# Mutational analysis of a nanobody against an AraC family regulator

The target is an AraC family transcriptional regulator from *Bradyrhizobium*.

Target sequence: MKWKGRHADIMARFEEALAVRNEGHLNLSGLCATIGVPERTLRLCCAEFLGISPGRYHLLRRLNRARSALRRANPDTASVSEIARDHQFTELGRFAVAYRAVFGETPSSTLRRVSNGTE

Starting nanobody (VHH), numbered sequentially: QVQLVESGGGLVQAGGSLRLSCAASRRLSSFISMAWFRQAPGKEREFVAKIYIRPGVATYGDSVKGRFTISRDKGKNTVYLQMDSLKPEDTAVYYCAANEFIPRADDPEDADYWGQGTQVTVSS

Predicted structure:
């Protein structure tokens, strides 16, 4: 369908634009200007493709990148607070709450690689 | 928690076709995207194809574009890879992957879940 092709192009540009951004607060109007679409159009594409808002997706993306960093880090030398700040989370308590809500474990558990033997 | 089980691999002559299946133990709608990767002996794991589960929209790696088609059947909790015009260079173990949180499928480190793989061998 013609409209699905256009929305797929918008999603690709959105993902590319987020991949180069390293900011905690999503400047949605600036992002929309960069990718060349109205804010309403981006929100519709995100609802269609992801089932969530652009801001929610940006948060999930940052949390997932922080989890990847925690998984790779040396638990003897790395800190949860440093990794959270590297991903633009300025309040550790709020980060930990959001992280647990999304992943079902604490950031400290991920860093320590607490093994449960399940996949 | 989540199991992805690939099937449909095997031996096929060059120019032939195969269809791979990836059955998920969880509803497909719980994933943002699913993908296929492949790995030949001595090589890095290579992105093959991704599908956004909600709209059913696909993207492909350059080496398979026009020959491979990814699709999904939400009713069967299964993602498919139709492989046509197969070449010996397509010989690899094919892995199904799923992303629950972000739909970047071109980096294998971003996948949240992996299958165990199915062998595809294309003879010349």
């Amino acid at each position: 369908m013609k409209w699905k092709g256009r929305h797929a192009d918008i999603m690709a540009r959105f993902e590319e634009a987020l991949a180069v951004r390293n900011e905690g607060h999503l400047n949605l109007s600036g992002l929309c200007a960069t990718i060349g679409v109205p804010e309403r159009t981006l929100r519709l594409c995100c609802a269609e493709f992801l089932g969530i808002s652009p801001g929610r997706y940006h948060l999930l993306r940052r949390l997932n990148r922080a989890r990847s960093a925690l998984r790779r880090a040396n638990p003897d030398t790395a800190s949860v607070s440093e990794i959270a700040r590297d991903h633009q989370f300025t309040e550790l308590g709020r980060f930990a709450v959001a992280y647990r809500a999304v992943f079902g474990e604490t950031p400290s558990s991920t860093l320590r690689r607490v093994s449960n033997g399940t996949e | 928690q989540v199991q992805l089980v690939e099937s449909g691999g095997g031996l096929v002559q060059a120019g032939g076709s195969l269809r791979l299946s990836c059955a998920a133990s969880r509803r497909l709608s719980s994933f943002i995207s699913m993908a296929w990767f492949r790995q030949a002996p001595g090589k890095e794991r290579e992105f093959v194809a991704k599908i956004y589960i909600r709209p059913g929209v696909a993207t492909y790696g350059d080496s398979v574009k026009g020959r491979f088609t990814i699709s999904r059947d939400k009713g069967k909790n299964t993602v498919y890879l139709q492989m046509d015009s197969l070449k010996p260079e397509d010989t690899a173990v094919y892995y199904c992957a799923a992303n629950e949180f972000i739909p970047r499928a071109d980096d294998p480190e971003d996948a949240d879940y992996w299958g165990q793989g199915t062998q595809v061998t294309v003879s010349s």

All structures and effects on binding described here are computed predictions, not measurements.

## 1. Mutant P103E

Applied to the starting nanobody, P103E in CDR3 is predicted to be roughly neutral for binding. The proline rests against target L50 and Y57. Glutamate gives up this packing for a backbone hydrogen bond to Y57 and brings its charge near target E15, which loses its hydrogen bond to binder Y52. Binder I32 gains contact with target Y57. These gains and losses plausibly cancel, and the starting sequence remains the working design.

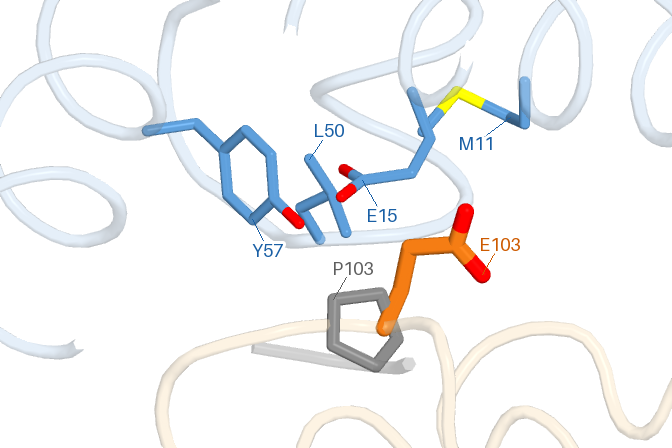
P103E beside target M11, E15, L50 and Y57, with the old side chain gray, the new one orange and target residues blue. Dashes in these pictures mark polar contacts in a single prediction; the text goes by what most predictions agree on, which may be fewer bonds.

## 2. Mutant Y52N/R54A/F101Y/D110Y

Y52N, R54A, F101Y and D110Y together — predicted call: far worse. In the working design, Y52 and R54 of CDR2 both touch target F49 and form hydrogen bonds nearby. In CDR3, F101 lies against target N64, V102 and F103, while D110 only grazes N64. The mutant yields no reliable complex, so the loss cannot be assigned to one mutation, and none is kept.

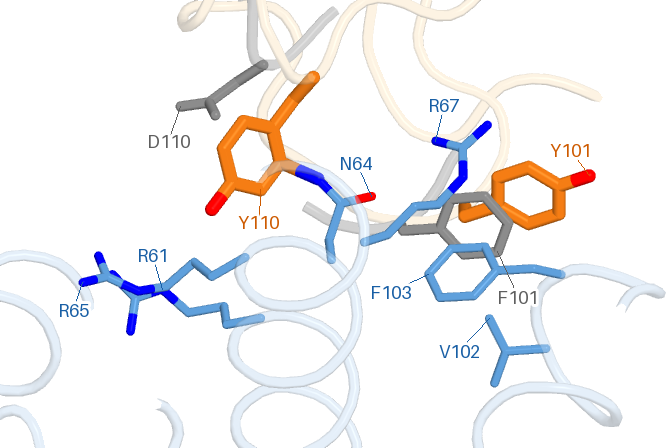
F101Y and D110Y with target R61, N64, R65, R67, V102 and F103.

## 3. Mutant Y52R/D110Q

The expected consequence of Y52R with D110Q is greatly weakened binding, and no dependable pose emerges. Binder D110 has little contact to lose, so suspicion falls on Y52R. Arginine could in principle pair with target E15, but it may be a poor substitute for an aromatic ring against target F49. The pair is discarded.

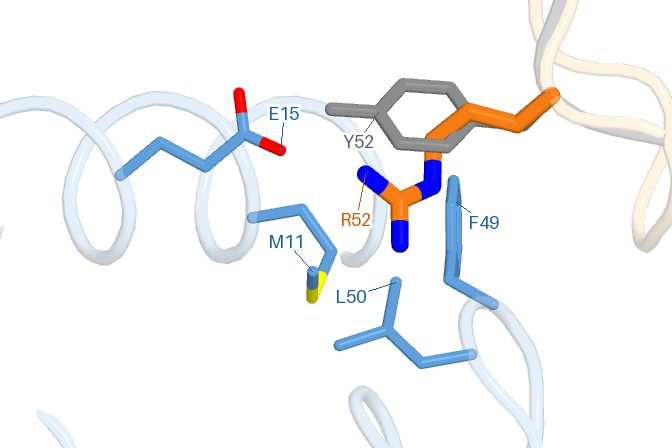
Y52R laid onto the earlier design's pose, with target M11, E15, F49 and L50.

## 4. Mutant Y52S

On its own, Y52S is predicted to be severely detrimental to binding, leaving the nanobody without a well-defined placement. Serine is probably too short to reach either target F49 or E15 as the tyrosine does. Since the hydrogen bond to E15 disappears in mutant 1 at no net cost, ring packing is the likelier requirement. Y52 stays.

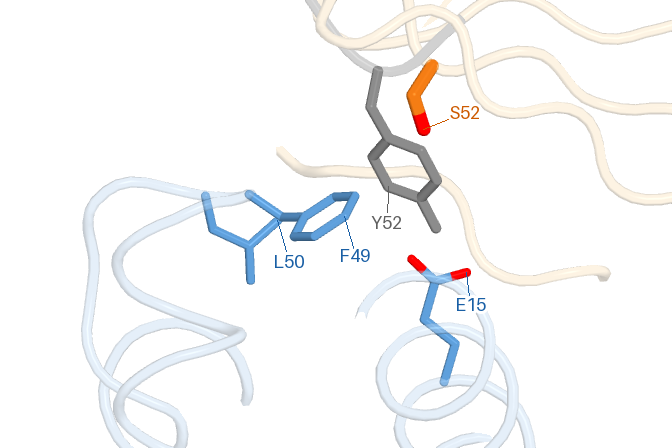
Y52S with target E15, F49 and L50.

## 5. Mutant P103A/E109L

For P103A with E109L, the computed call is better binding. Alanine keeps contact with target Y57 and adds a backbone hydrogen bond to it, possibly because it has the amide hydrogen that proline lacks. Glutamate also makes this bond in mutant 1, but alanine brings no negative charge toward target E15. Binder L109 forms a backbone hydrogen bond to target S68, whereas E109 merely brushes target R72, and binder R104 gains one to target E15. Neither mutation is tested alone, and both enter the working design.

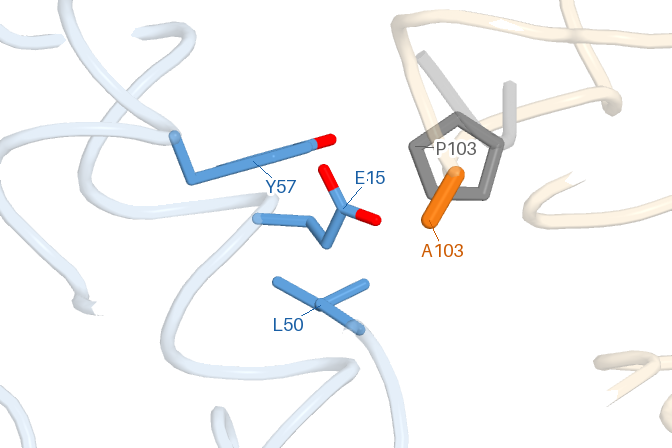
P103A with target E15, L50 and Y57.

## 6. Mutant Y52F/R54K/R104N/D110F

The modelled consequence of Y52F, R54K, R104N and D110F is much weaker binding, with no trustworthy complex. Phenylalanine preserves the ring at binder position 52, and lysine the charge at 54. Lysine may nevertheless fail to reproduce the arginine's hydrogen bond to the backbone of target A47, and D110F removes a salt bridge with target R65. The cause remains unresolved, and the set is dropped.

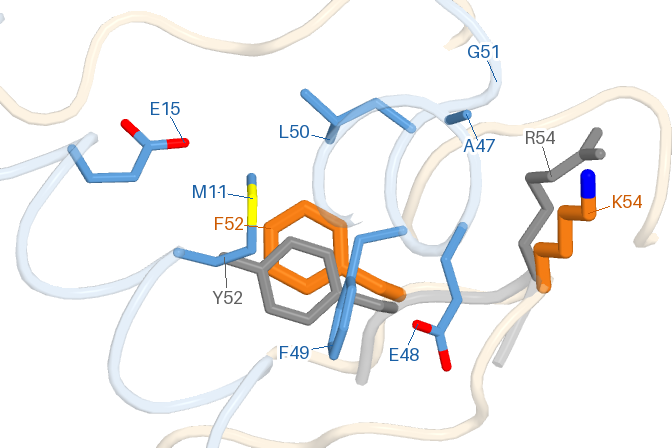
R54K and Y52F with target M11, E15 and the stretch from A47 to G51.

## 7. Mutant I102T

In the working design, I102T is predicted to be about neutral for binding. The CDR3 isoleucine sits against target R61 and N64. Threonine retains both neighbours and adds target Y57, while binder R54 loses contact with target F49. A smaller, more polar β-branched side chain thus appears adequate on this polar surface, but the mutation is not adopted here.

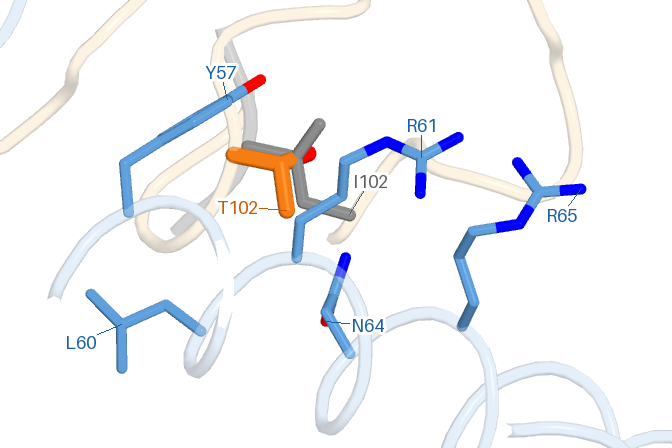
I102T with target Y57, L60, R61, N64 and R65.

## 8. Mutant P55W/D110Y

P55W with D110Y — predicted call: worse. The nanobody adopts a different pose. Whereas P55 in CDR2 touches target F49, the tryptophan lies against target E15, L18, A19, Y57 and R61. Binder position 110 loses its salt bridge with target R65 and finds no stable replacement. The bulky indole may not fit the original site, although its effect is not isolated. The working design is unchanged.

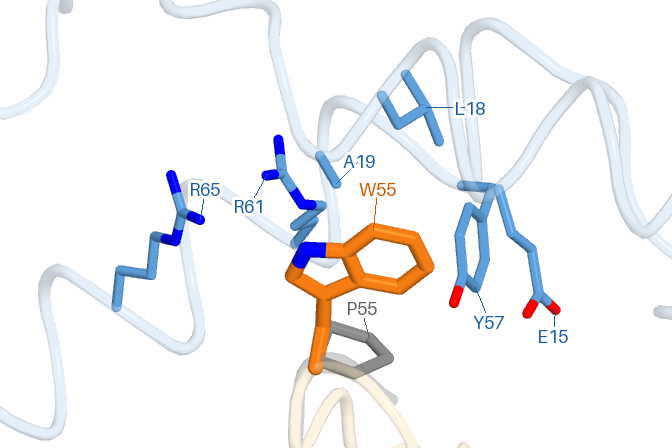
P55W with target E15, L18, A19, Y57, R61 and R65, the old binder laid onto the new pose.

## 9. Mutant D112N

The expected consequence of D112N in CDR3 is essentially preserved binding. Asparagine keeps the hydrogen bond to target N64 but cannot form the salt bridge with target R67. New contacts may compensate: binder D107 pairs with target R65, binder I32 meets target L50, and binder P55 makes a backbone hydrogen bond to target K4. The charge seems dispensable, but with no clear gain D112 stays.

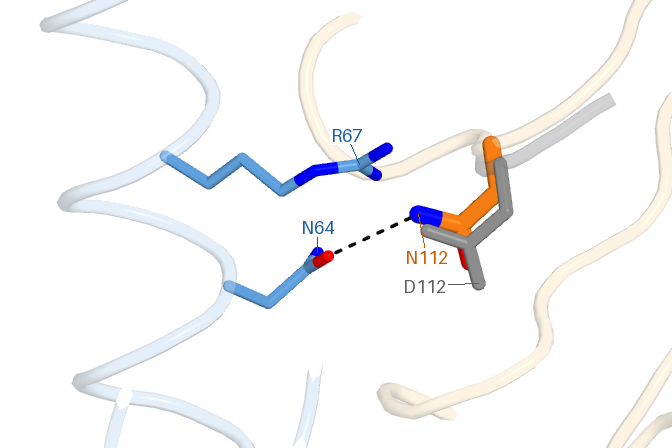
D112N with target N64 and R67.

## 10. Mutant F101L

Applied to the working design, F101L is predicted to be detrimental to binding. Leucine still reaches the hydrophobic target residues V102 and F103 but no longer covers N64. Binder R104 also loses its backbone hydrogen bond to target E15, although binder I32 gains contact with target L50. The breadth of the ring appears to matter beyond hydrophobicity alone, and F101 is retained.

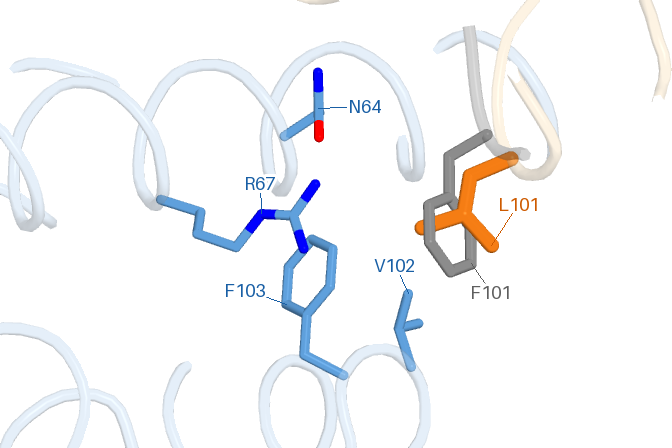
F101L with target N64, R67, V102 and F103.

## 11. Mutant R104E

For R104E, the computed call is better binding. The CDR3 arginine makes a backbone hydrogen bond to target E15 but sits close to the like charges of target R61 and R65. Glutamate makes its backbone bond to R61 instead. Relief of repulsion from the arginines probably outweighs the new like-charge approach to E15. Binder I102 also gains packing against target Y57 and L60, and binder D106 pairs with target R61, while the bridge from binder D110 to target R65 is lost. R104E is carried forward.

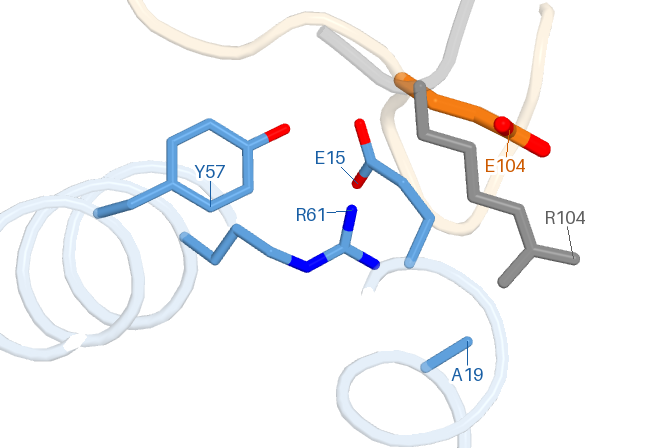
R104E with target E15, A19, Y57 and R61.

## 12. Mutant D107N/D110Y

The modelled consequence of D107N with D110Y is weakened binding. Both CDR3 aspartates form salt bridges with target R72, and both bridges disappear. Binder N107 has no persistent partner, while Y110 lies against target R65 and S68 and hydrogen-bonds to R65. Binder E104 gains bridges to target R61 and R65, but binder D106 loses its bridge to R61. Removing both countercharges from R72 may cost more than the tyrosine returns, and the pair is not kept.

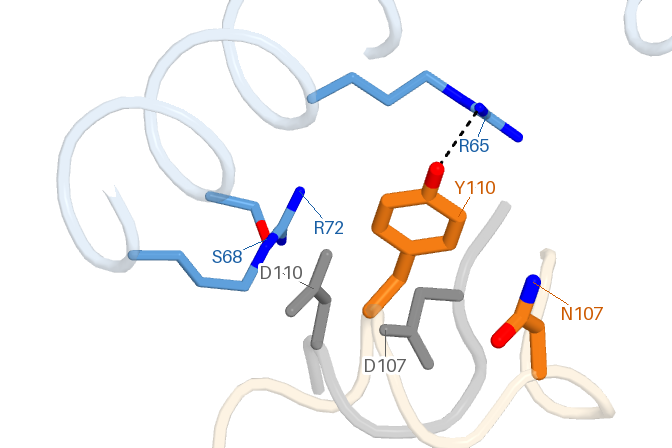
D110Y and D107N with target R65, S68 and R72.

## 13. Mutant P55I/A103N/D106Y/D107W

Together, P55I, A103N, D106Y and D107W are predicted to be highly detrimental to binding. Large aromatics replace two aspartates that pair with target R61, R65 and R72. The other mutations alter compact residues next to target F49 and Y57. Lost charge complementarity and crowding are both plausible, but there is no credible pose to distinguish them. All four are set aside.

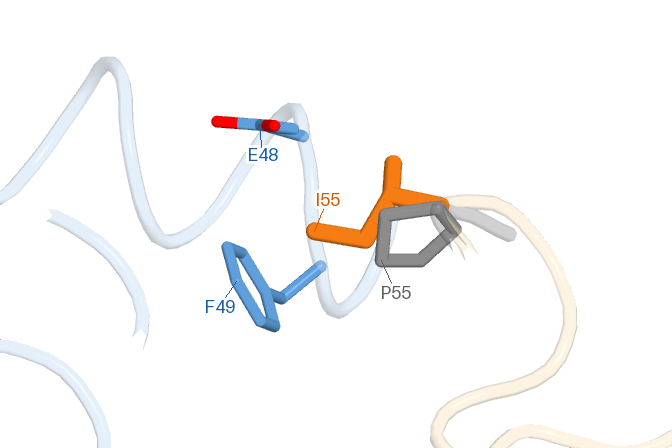
P55I laid onto the earlier design's pose, with target E48 and F49.

## 14. Mutant E100L/I102T/D110Y/A111V

E100L, I102T, D110Y and A111V, all in CDR3 — predicted call: better. Binder Y110 exchanges the salt bridge with target R72 for packing against target R65 and S68, a hydrogen bond to R65 and a backbone hydrogen bond to N64. Binder V111 adds a backbone hydrogen bond to target R71, while position 100 has no lasting contact before or after. Binder T102 keeps target Y57 and N64 but releases L60 and R61. Binder E104 now packs and pairs with R61, which loses its bridge to binder D106, and hydrogen-bonds to target N64.

All four mutations join the working design, and none can be credited alone. The contrast with mutant 12 suggests that the effect of D110Y depends on its neighbours, perhaps including the retained D107.

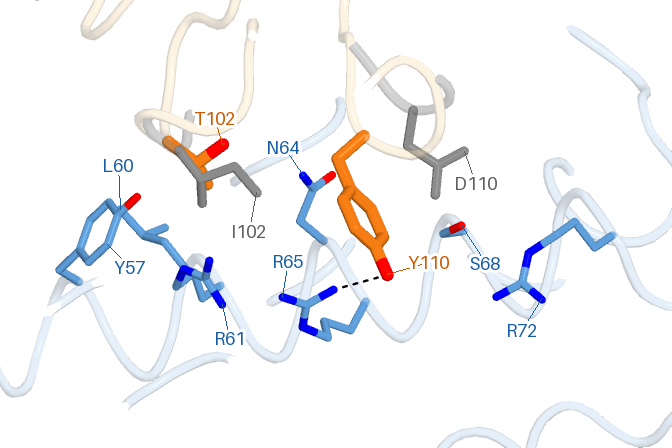
I102T and D110Y with target Y57, L60, R61, N64, R65, S68 and R72.

## 15. Mutant V57S/E104A/P108E/L109E

The expected consequence of V57S, E104A, P108E and L109E is sharply weakened binding. E104A removes the salt bridges with target R61 and R65 and the hydrogen bond to N64, and binder Y110 loses its backbone bond to target N64 and its packing against S68. Binder S57 in CDR2 still touches target F49, binder E108 finds no regular partner, and binder E109 gains a salt bridge with target R72. E104A is therefore the likeliest cause, although it is not isolated. The set is rejected.

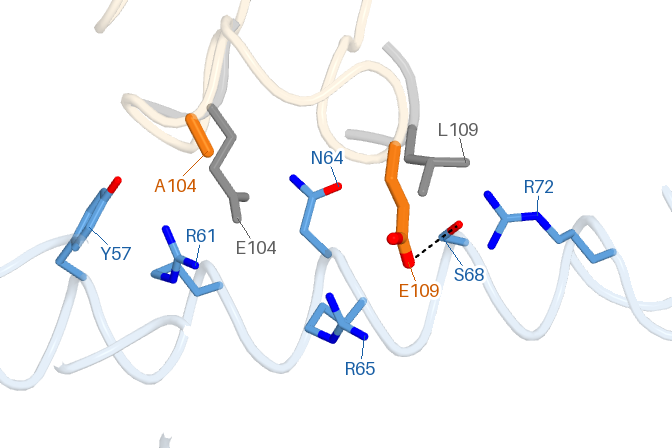
E104A and L109E with target Y57, R61, N64, R65, S68 and R72.

## Final design and interface preferences

The best design is mutant 14, which is predicted to bind far better than the starting nanobody and has a confidently modelled interface. It carries E100L, I102T, P103A, R104E, E109L, D110Y and A111V.

Final sequence: QVQLVESGGGLVQAGGSLRLSCAASRRLSSFISMAWFRQAPGKEREFVAKIYIRPGVATYGDSVKGRFTISRDKGKNTVYLQMDSLKPEDTAVYYCAANLFTAEADDPLYVDYWGQGTQVTVSS

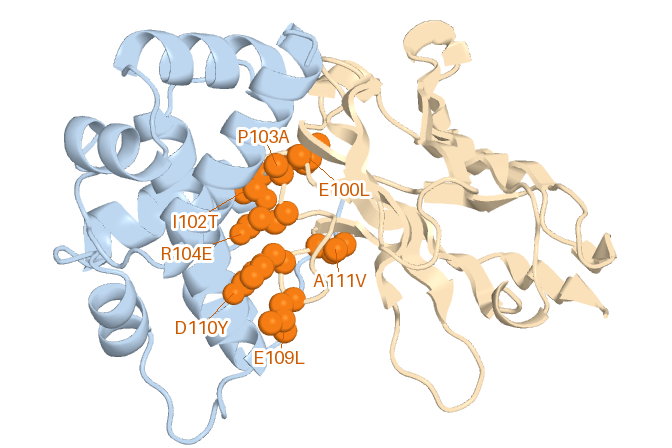
The final complex, with the target pale blue, the binder pale orange and side chains that differ from the start as orange spheres.

The predictions favor a binder that covers two chemically different surfaces. Around target F49 and L50, they favor the original residues: I32 in CDR1, and the aromatic Y52, R54, compact P55 and V57 in CDR2. Every mutant that replaces Y52 fares far worse, although only serine is tested alone.

Along the arginine-rich target surface from Y57 to R72, they favor a CDR3 with an aromatic ring at 101, a β-branched residue at 102, a small uncharged residue at 103 and glutamate at 104, facing target R61 and R65. Binder positions 103 and 109 to 111 supply backbone hydrogen bonds, tyrosine suits 110 in the final context, and 112 accepts aspartate or asparagine.

The predictions disfavor shrinking binder Y52 or F101 and placing a positive charge at 104. Less certainly, because the evidence comes from combined mutations, they disfavor bulk at 55 and loss of the acids at 104, 106 or 107. The placement of negative charge appears to matter more than its total, since extra glutamates at 108 and 109 do not rescue a mutant lacking E104.